# Side-chain swaps in a minibinder against a Spirochaetota histidine kinase

The target was a histidine kinase from Spirochaetota, possibly a single domain of it.

Target sequence: MNSSAQSCVLIVEDEDSIRLTLRDYLKNKGYNVIVASDGVGAIKQLLDNDVALIVSDYRMDTLGGDYWIRFLKEYCRDKRVIITSGFLKPEFPIPFPVLYKPFDYSELERMIAEALRGNGVGQ

Starting binder sequence: QSDKDLERLKKELEEIKKMMDEAKTEEEYEEVLEIMFKALFEFLEALIKATDKEERKELVELIRELLELIEEVMKEFREFKKKEDQ

Modelled complex:
Amino acid sequence: MNSSAQSCVLIVEDEDSIRLTLRDYLKNKGYNVIVASDGVGAIKQLLDNDVALIVSDYRMDTLGGDYWIRFLKEYCRDKRVIITSGFLKPEFPIPFPVLYKPFDYSELERMIAEALRGNGVGQ
Amino acid sequence: QSDKDLERLKKELEEIKKMMDEAKTEEEYEEVLEIMFKALFEFLEALIKATDKEERKELVELIRELLELIEEVMKEFREFKKKEDQ
């Protein structure tokens, strides 16, 4: 019996319209979704909830983004991470799957489903 | 050694509180926020390493407090920027 439909997904996105639209889209598909508008809010959510998957916009310029990527690598090792980015010319390797904007929400949902399907067996 | 780490982190938080009260320029606000985010990473690393239940509880409370201070400074900085534009 595969029960990943209730796995908690945290969406981190600073633009209100995108954040709320993604939340509503994924909730309509049956996912348990919580949201944050920045890294501070995301960490608050992580402290309060058992999050299985983080979908996060890449927010900072080159050096500012380092803190967020390091946090995800070090603190969230037991979680799946998908990075969304409008940046089309990466300056450094991101150690997570990246989905570049603009993307189809169904494409993101497909990546989420695959990530959650594998959680029980690990990698 | 975890008692010394926790006491050091508490002292660091008190120093941050003093620094945030003194920020008056754009550069000072940015400096305080940078220090606060660096401290947040340090507190989170300590939480990852902590195995004692009471120590972990205290670390979570310190992290929550630091997060609230970061939000406060971010709000103050936005207000400062609006006044500078007038």

All structures and binding changes were computed predictions, not laboratory measurements.

## Binder helices 2 and 3 around target Lys44 and Tyr75

Carrying Leu67Tyr, the binder was predicted to bind worse than the starting design, which remained the baseline. Leu67, on binder helix 3, had rested against target Val40, Ile43 and Lys44. The variant could not be placed reliably on the target, so its contacts were unknown. A bulky ring with a hydroxyl may have fitted poorly where leucine had sat.

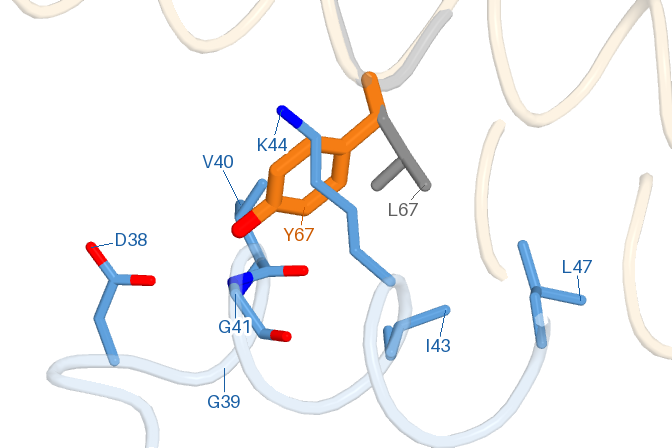
Leu67Tyr overlaid on the earlier pose near target Val40, Ile43 and Lys44, with the old side chain gray, the new one orange and target residues blue. Here and below, any dashes link polar atoms that lie close in one sampled model; the text counts only contacts that most of the models share.

Next came Ile48Val+Glu68Asp. The pair greatly helped predicted binding and became the baseline. On binder helix 2, Val48 lay against target Tyr75 as isoleucine had, and on helix 3, Asp68 kept the salt bridge to target Lys44. Elsewhere, binder Phe41 gained contact with target Phe71, and binder Ile70 with target Val40. The shorter side chains may have let the helices settle closer, though neither swap could be credited alone.

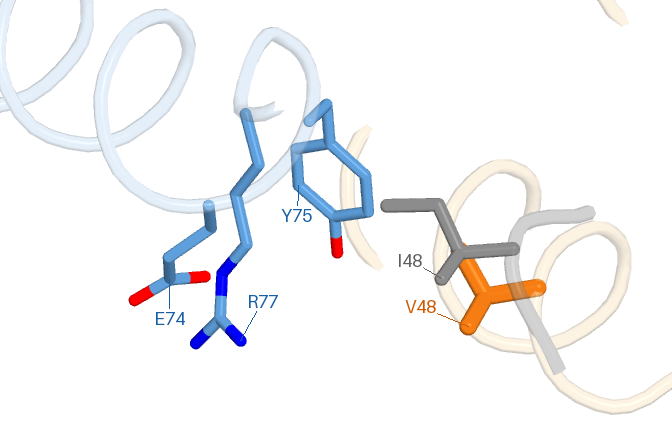
The Ile48Val swap beside target Glu74, Tyr75 and Arg77.

Versus the baseline, the Glu45Tyr variant was modelled as the weaker binder and was set aside. Glu45, on binder helix 2, had only grazed target Tyr75, and tyrosine did no more. The added ring found no substantial aromatic packing, but the contacts did not explain the decline.

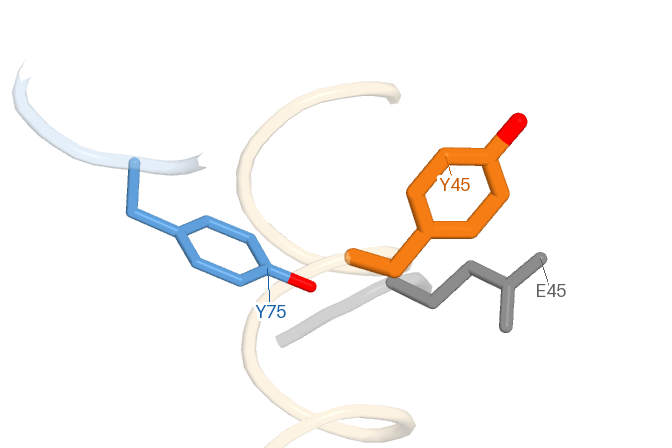
The Glu45Tyr swap next to target Tyr75.

For the Leu67Arg variant, expected binding was far weaker than the baseline's. Leucine's packing against target Val40, Ile43 and Lys44 gave way to a complex too uncertain to interpret. Arginine would have brought a positive charge to a largely nonpolar patch beside a lysine. Together with the tyrosine result, this suggested that the site favored a compact, nonpolar side chain, and Leu67 stayed.

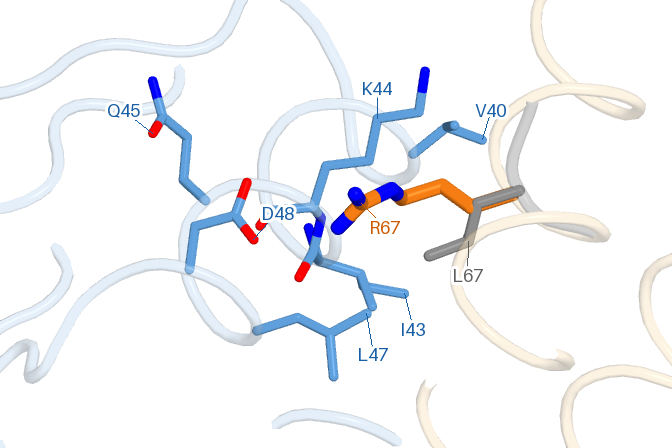
Leu67Arg overlaid on the earlier pose, among target Val40, Ile43, Lys44 and Leu47.

## The target's aromatic patch and the charges at Lys44 and Asp48

Carrying Glu34Leu, the binder was predicted to bind far worse than the baseline. Glu34, on binder helix 2, had brushed target Tyr67, whereas leucine made no consistent contact with the target. So faint a contact hardly accounted for so large a drop. One possibility was that the position faced partly into water, which suits glutamate better than leucine.

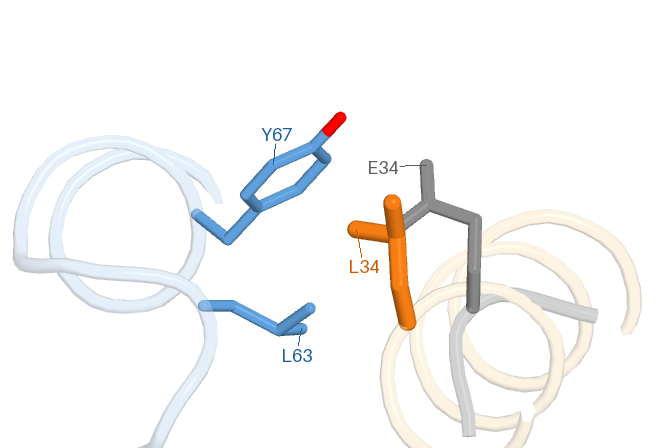
The Glu34Leu swap near target Leu63 and Tyr67.

The next swap was Arg64Asn. It hurt predicted binding badly. Arg64, on binder helix 3, had formed a salt bridge with target Asp48, while the shorter, neutral asparagine only skimmed target Lys44 and Leu47. Binder Ile70 also came away from target Val40. Arginine's reach and charge seemed to help hold this helix against the target.

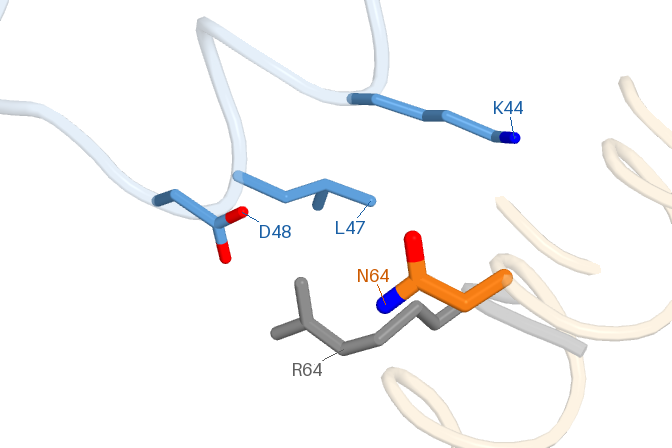
The Arg64Asn swap with target Lys44, Leu47 and Asp48.

Versus the baseline, the Phe41Met variant was modelled as a roughly equal binder and was not adopted. Phe41, on binder helix 2, had nestled among target Tyr67, Arg70, Phe71 and Tyr75. Methionine reached only Phe71 and Tyr75, and binder Val48 lost its contact with target Tyr75. A long, flexible, nonpolar side chain apparently covered enough of this aromatic patch to stand in for the ring.

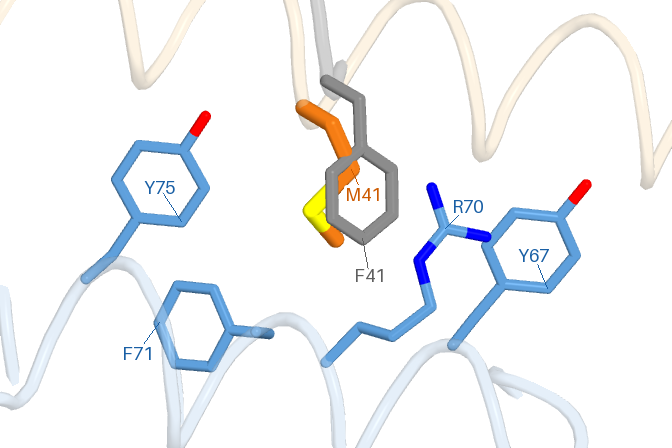
The Phe41Met swap among target Tyr67, Arg70, Phe71 and Tyr75.

For the Glu34Phe variant, expected binding was weaker than the baseline's. Like glutamate, phenylalanine made only glancing contact with target Tyr67, and binder Phe37 lost its packing against target Thr62. Both an aliphatic and an aromatic replacement had now fared poorly, consistent with a preference for a polar residue at binder position 34.

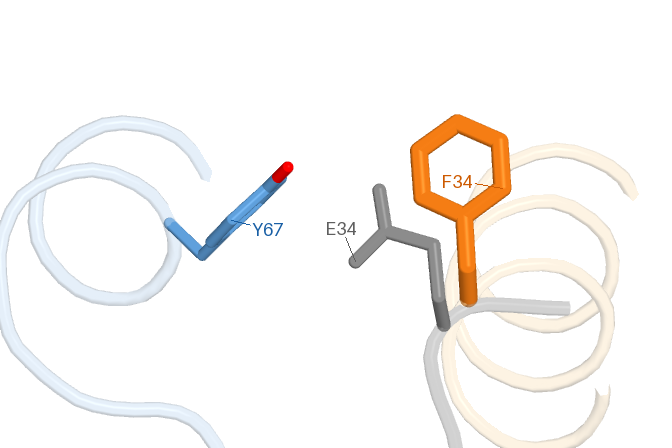
The Glu34Phe swap beside target Tyr67.

Carrying Phe41Val, the binder was predicted to bind much worse than the baseline. Valine held none of phenylalanine's contacts with target Tyr67, Arg70, Phe71 and Tyr75, and binder Phe37 parted from target Leu63. Since methionine had been tolerated, the likely problem was reach: valine is nonpolar too, but short and branched close to the backbone.

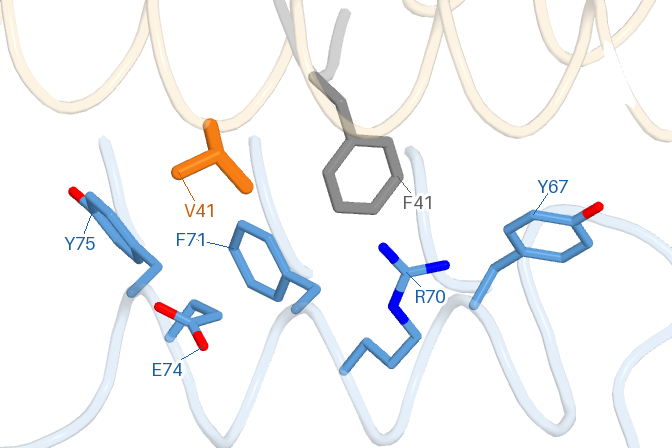
The Phe41Val swap with target Tyr67, Arg70, Phe71 and Tyr75.

Then came Asp68Ser. It hurt predicted binding, so Asp68 stayed. Aspartate had paired with target Lys44, while serine found no lasting partner, and binder Ile70 again lost contact with target Val40. Both glutamate and aspartate had made this salt bridge, and a small neutral hydroxyl appeared to be a poor substitute for their negative charge.

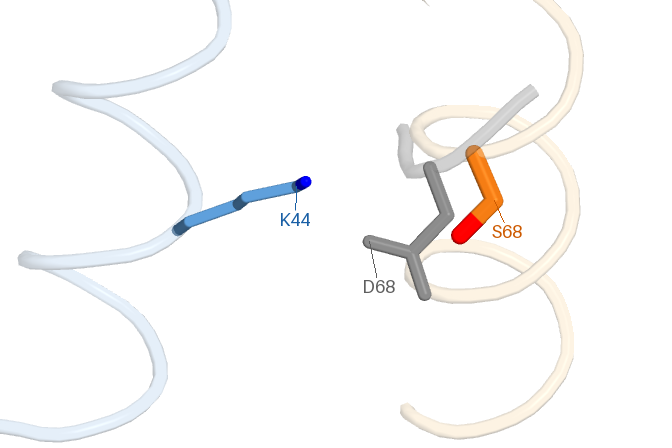
The Asp68Ser swap opposite target Lys44.

## Around the target's Asp61–Leu63 loop, Tyr67 and Arg70

Versus the baseline, the Phe37Trp variant was modelled as the stronger binder, and it was carried forward. Phe37, on binder helix 2, had lain against target loop residues Thr62 and Leu63. Tryptophan kept Leu63 and exchanged Thr62 for Val40 and Ile43 on a target helix. Its larger ring system probably helped by spanning the nonpolar surface between loop and helix.

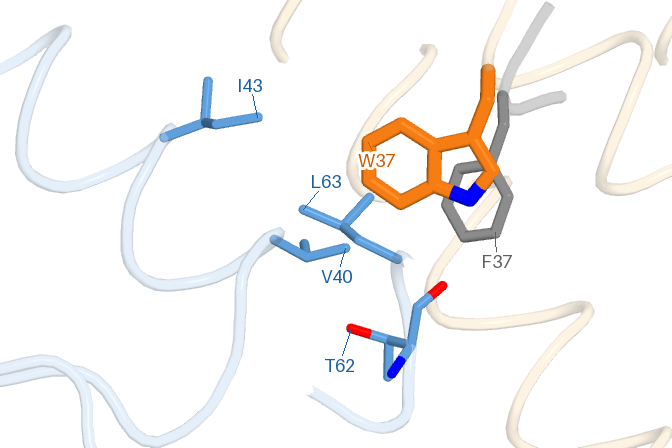
The Phe37Trp swap among target Val40, Ile43, Thr62 and Leu63.

For the Lys38Glu variant, expected binding was stronger than the baseline's, and it became the new baseline. Lys38, on binder helix 2, had scarcely met target Tyr67. Glutamate packed against that ring and formed a salt bridge with target Arg70, plausibly turning an unfavorable charge pairing into an attractive one.

The surrounding contacts shifted too. Binder Glu30 met target Leu63, binder Met74 met target Asp38, and binder Trp37 traded target Val40 and Leu63 for Asp61. Some of the benefit may have come from this rearrangement.

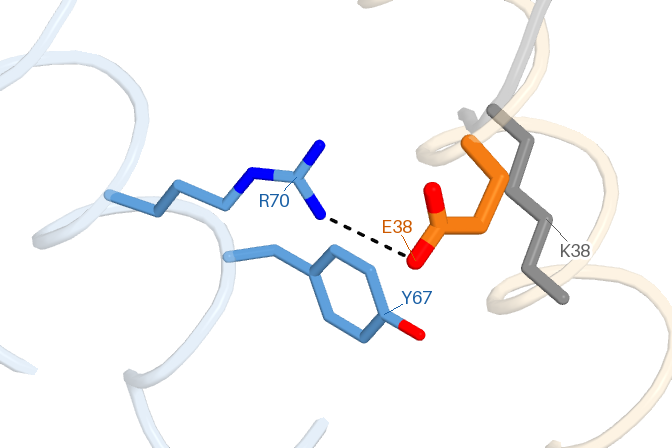
The Lys38Glu swap beside target Tyr67 and Arg70.

Carrying Glu34Lys, the binder was predicted to bind about like the baseline, which was retained. In this background binder Glu34 packed against target Tyr67, and lysine did the same. Either residue can lay its methylene groups on a ring while leaving a charged tip in water. Given the earlier leucine and phenylalanine results, polarity seemed to matter more than the sign of the charge, although those swaps had used an older baseline.

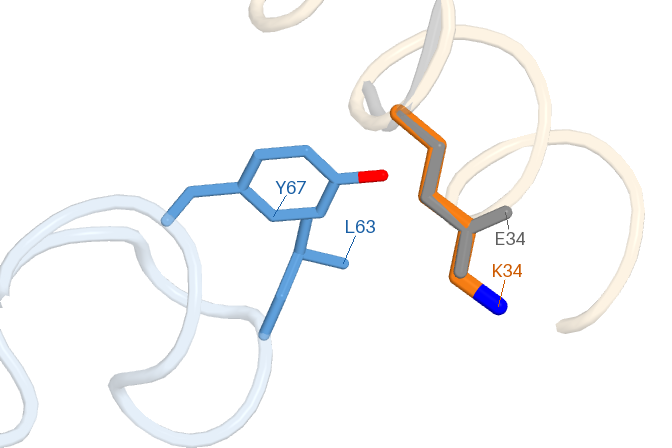
The Glu34Lys swap near target Leu63 and Tyr67.

## Binder helix 3 near target Asp38 and Val40

The following swap was Arg78Glu. It left predicted binding essentially unchanged and was not kept. Arg78, on binder helix 3, had made marginal contact with target Asp38 and Thr62, and glutamate only brushed Thr62. Indifference to a full charge reversal suggested a position at the rim of the interface.

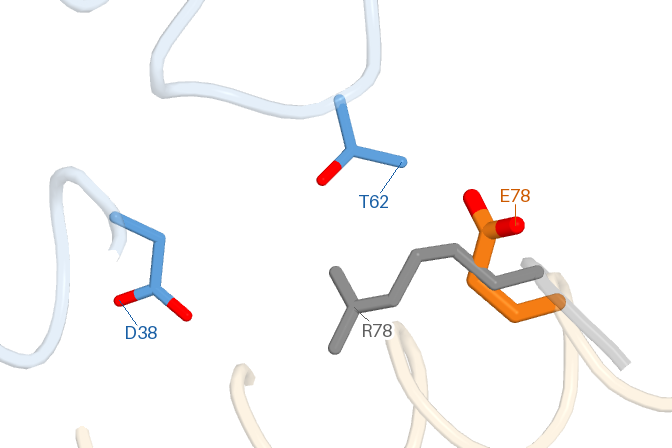
The Arg78Glu swap near target Asp38 and Thr62.

Versus the baseline, the Glu71Asp variant was modelled as about an equally good binder, and Glu71 stayed. On binder helix 3, glutamate had formed a salt bridge with target Lys44. The shorter aspartate gave that up, packed against target Val40 and sat near the like charge of target Asp38. The new packing may have offset the poorer electrostatics, or this salt bridge may have been dispensable.

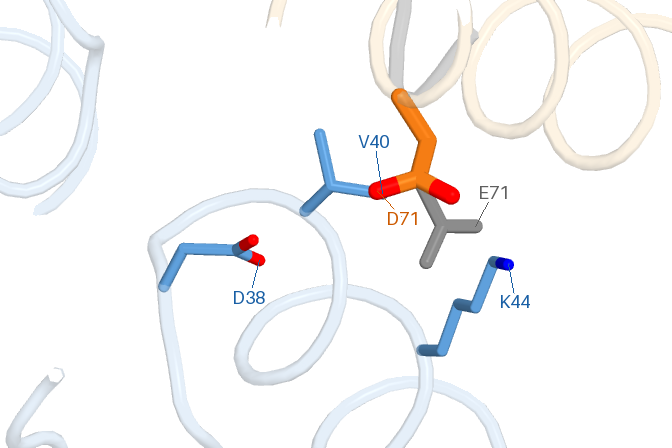
The Glu71Asp swap with target Asp38, Val40 and Lys44.

## Binder helices 2 and 3 across target Tyr67, Leu63 and Val40

For the Phe41Tyr variant, expected binding was far weaker than the baseline's. Tyrosine preserved phenylalanine's packing against target Tyr67, Arg70, Phe71 and Tyr75, along with its backbone hydrogen bond to Tyr75. It even added a hydrogen bond to the backbone of target Tyr67.

However, binder Glu30, Trp37 and Glu38 lost their packing against target Leu63, Asp61 and Tyr67, respectively. Accommodating the hydroxyl may have displaced helix 2, costing more than the new bond returned.

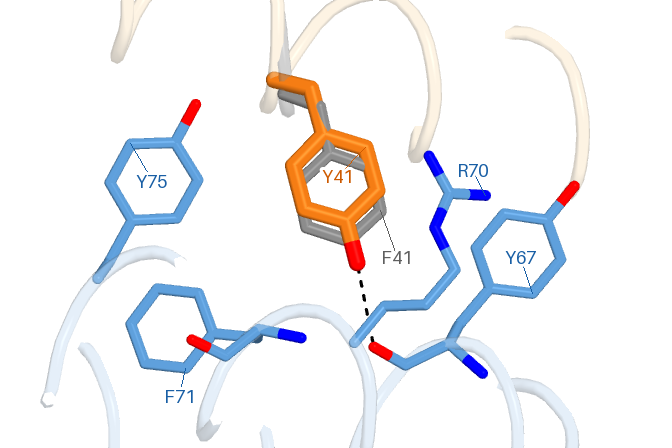
The Phe41Tyr swap among target Tyr67, Arg70, Phe71 and Tyr75.

Carrying Asp21Glu+Leu33Gly, the binder was predicted to bind worse than the baseline. Position 21, on binder helix 1, had no persistent target contact with either residue. On helix 2, Leu33 had packed against target Leu63, which glycine hardly reached. Binder Phe77 picked up contact with that leucine, but binder Glu30, Glu34 and Trp37 lost target Leu63, Tyr67 and Asp61, respectively. Glycine removes a side chain and tends to loosen helices, making it the likelier cause, though the swaps were not tested separately.

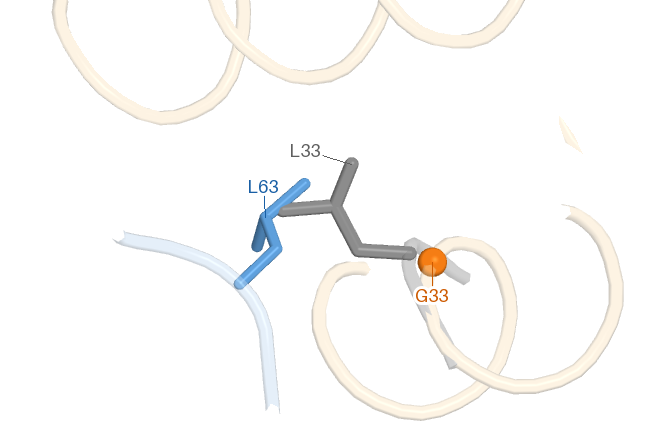
The Leu33Gly swap beside target Leu63.

Next was Glu71Ile. It sharply reduced predicted binding. Isoleucine replaced the salt bridge to target Lys44 with packing against target Val40. Binder Trp37 moved from target Asp61 to Val40 and Gly64, and binder Glu38 gained a hydrogen bond to target Tyr67. Meanwhile, binder Glu45 lost a hydrogen bond to target Tyr75, and binder Met74 left target Asp38.

Aspartate had made a similar local trade without harm, so the missing bridge was not a sufficient explanation. Removing the charge altogether, or introducing a branched nonpolar shape, may have shifted the wider interface.

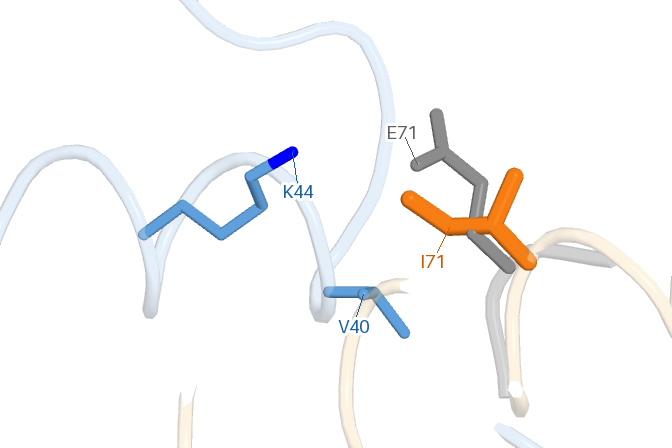
The Glu71Ile swap with target Val40 and Lys44.

Versus the baseline, the Leu40Val+Glu71Asp variant was modelled as the weaker binder and was dropped. At position 40 on binder helix 2, leucine and valine both only grazed target Ile43. Binder Asp71 again lacked the bridge to target Lys44 and sat near target Asp38. Binder Trp37 gained a hydrogen bond to the backbone of target Asp61, but binder Glu45 lost its bond to target Tyr75, and binder Arg64 and Met74 lost packing against target Leu47 and Val40, respectively. Because Glu71Asp alone had been neutral, the cost probably came from Leu40Val or from the combination.

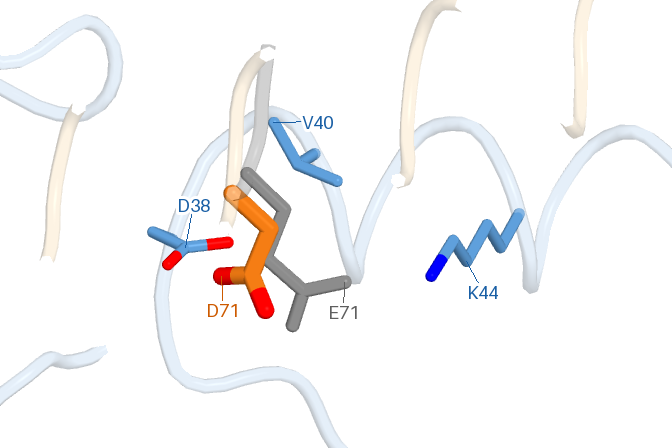
The Glu71Asp swap of the paired variant, near target Asp38, Val40 and Lys44.

## What this target wants from a binder

The best design carried Phe37Trp+Lys38Glu+Ile48Val+Glu68Asp. It was predicted to bind far better than the starting design, with a confidently modelled interface.

Final binder sequence: QSDKDLERLKKELEEIKKMMDEAKTEEEYEEVLEIMWEALFEFLEALVKATDKEERKELVELIRELLDLIEEVMKEFREFKKKEDQ

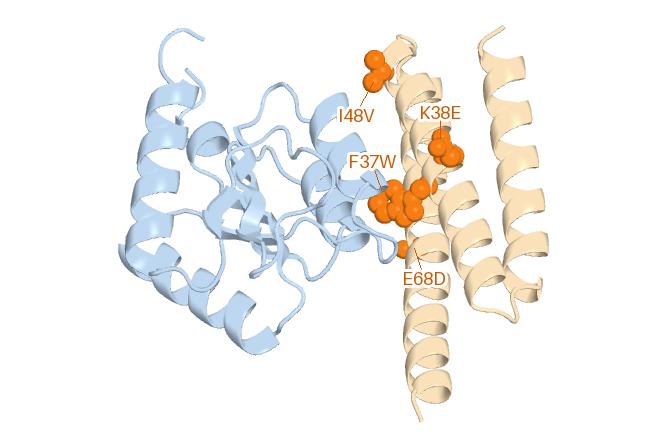
The whole final complex, with the target pale blue, the binder pale orange and side chains that differ from the start as orange spheres.

On binder helix 2, the predictions favored large hydrophobic side chains: tryptophan at 37, against target Ile43, Asp61 and Tyr67, and phenylalanine at 41, in the aromatic patch, with methionine tolerated there. Binder Leu44 and Val48 extended the packing over target Tyr75, while binder Leu33 covered target Leu63. On helix 3, they favored leucine at 67 against target Val40, Ile43 and Lys44, with binder Ile70 and Met74 also covering that valine.

Around this core, the predictions favored complementary charges: binder Glu38 for target Arg70, binder Arg64 for target Asp48, and binder Asp68 for target Lys44. Binder position 71 accepted either acidic residue, while 34 and 78 accepted either charge.

The changes to avoid, according to the predictions, were tyrosine or arginine at binder position 67, a short or hydroxyl-bearing side chain at 41, hydrophobic replacements at 34 or 71, tyrosine at 45, and small neutral residues at 64 or 68. Glycine at 33 and valine at 40 were also suspect, although each was tried only as part of a pair.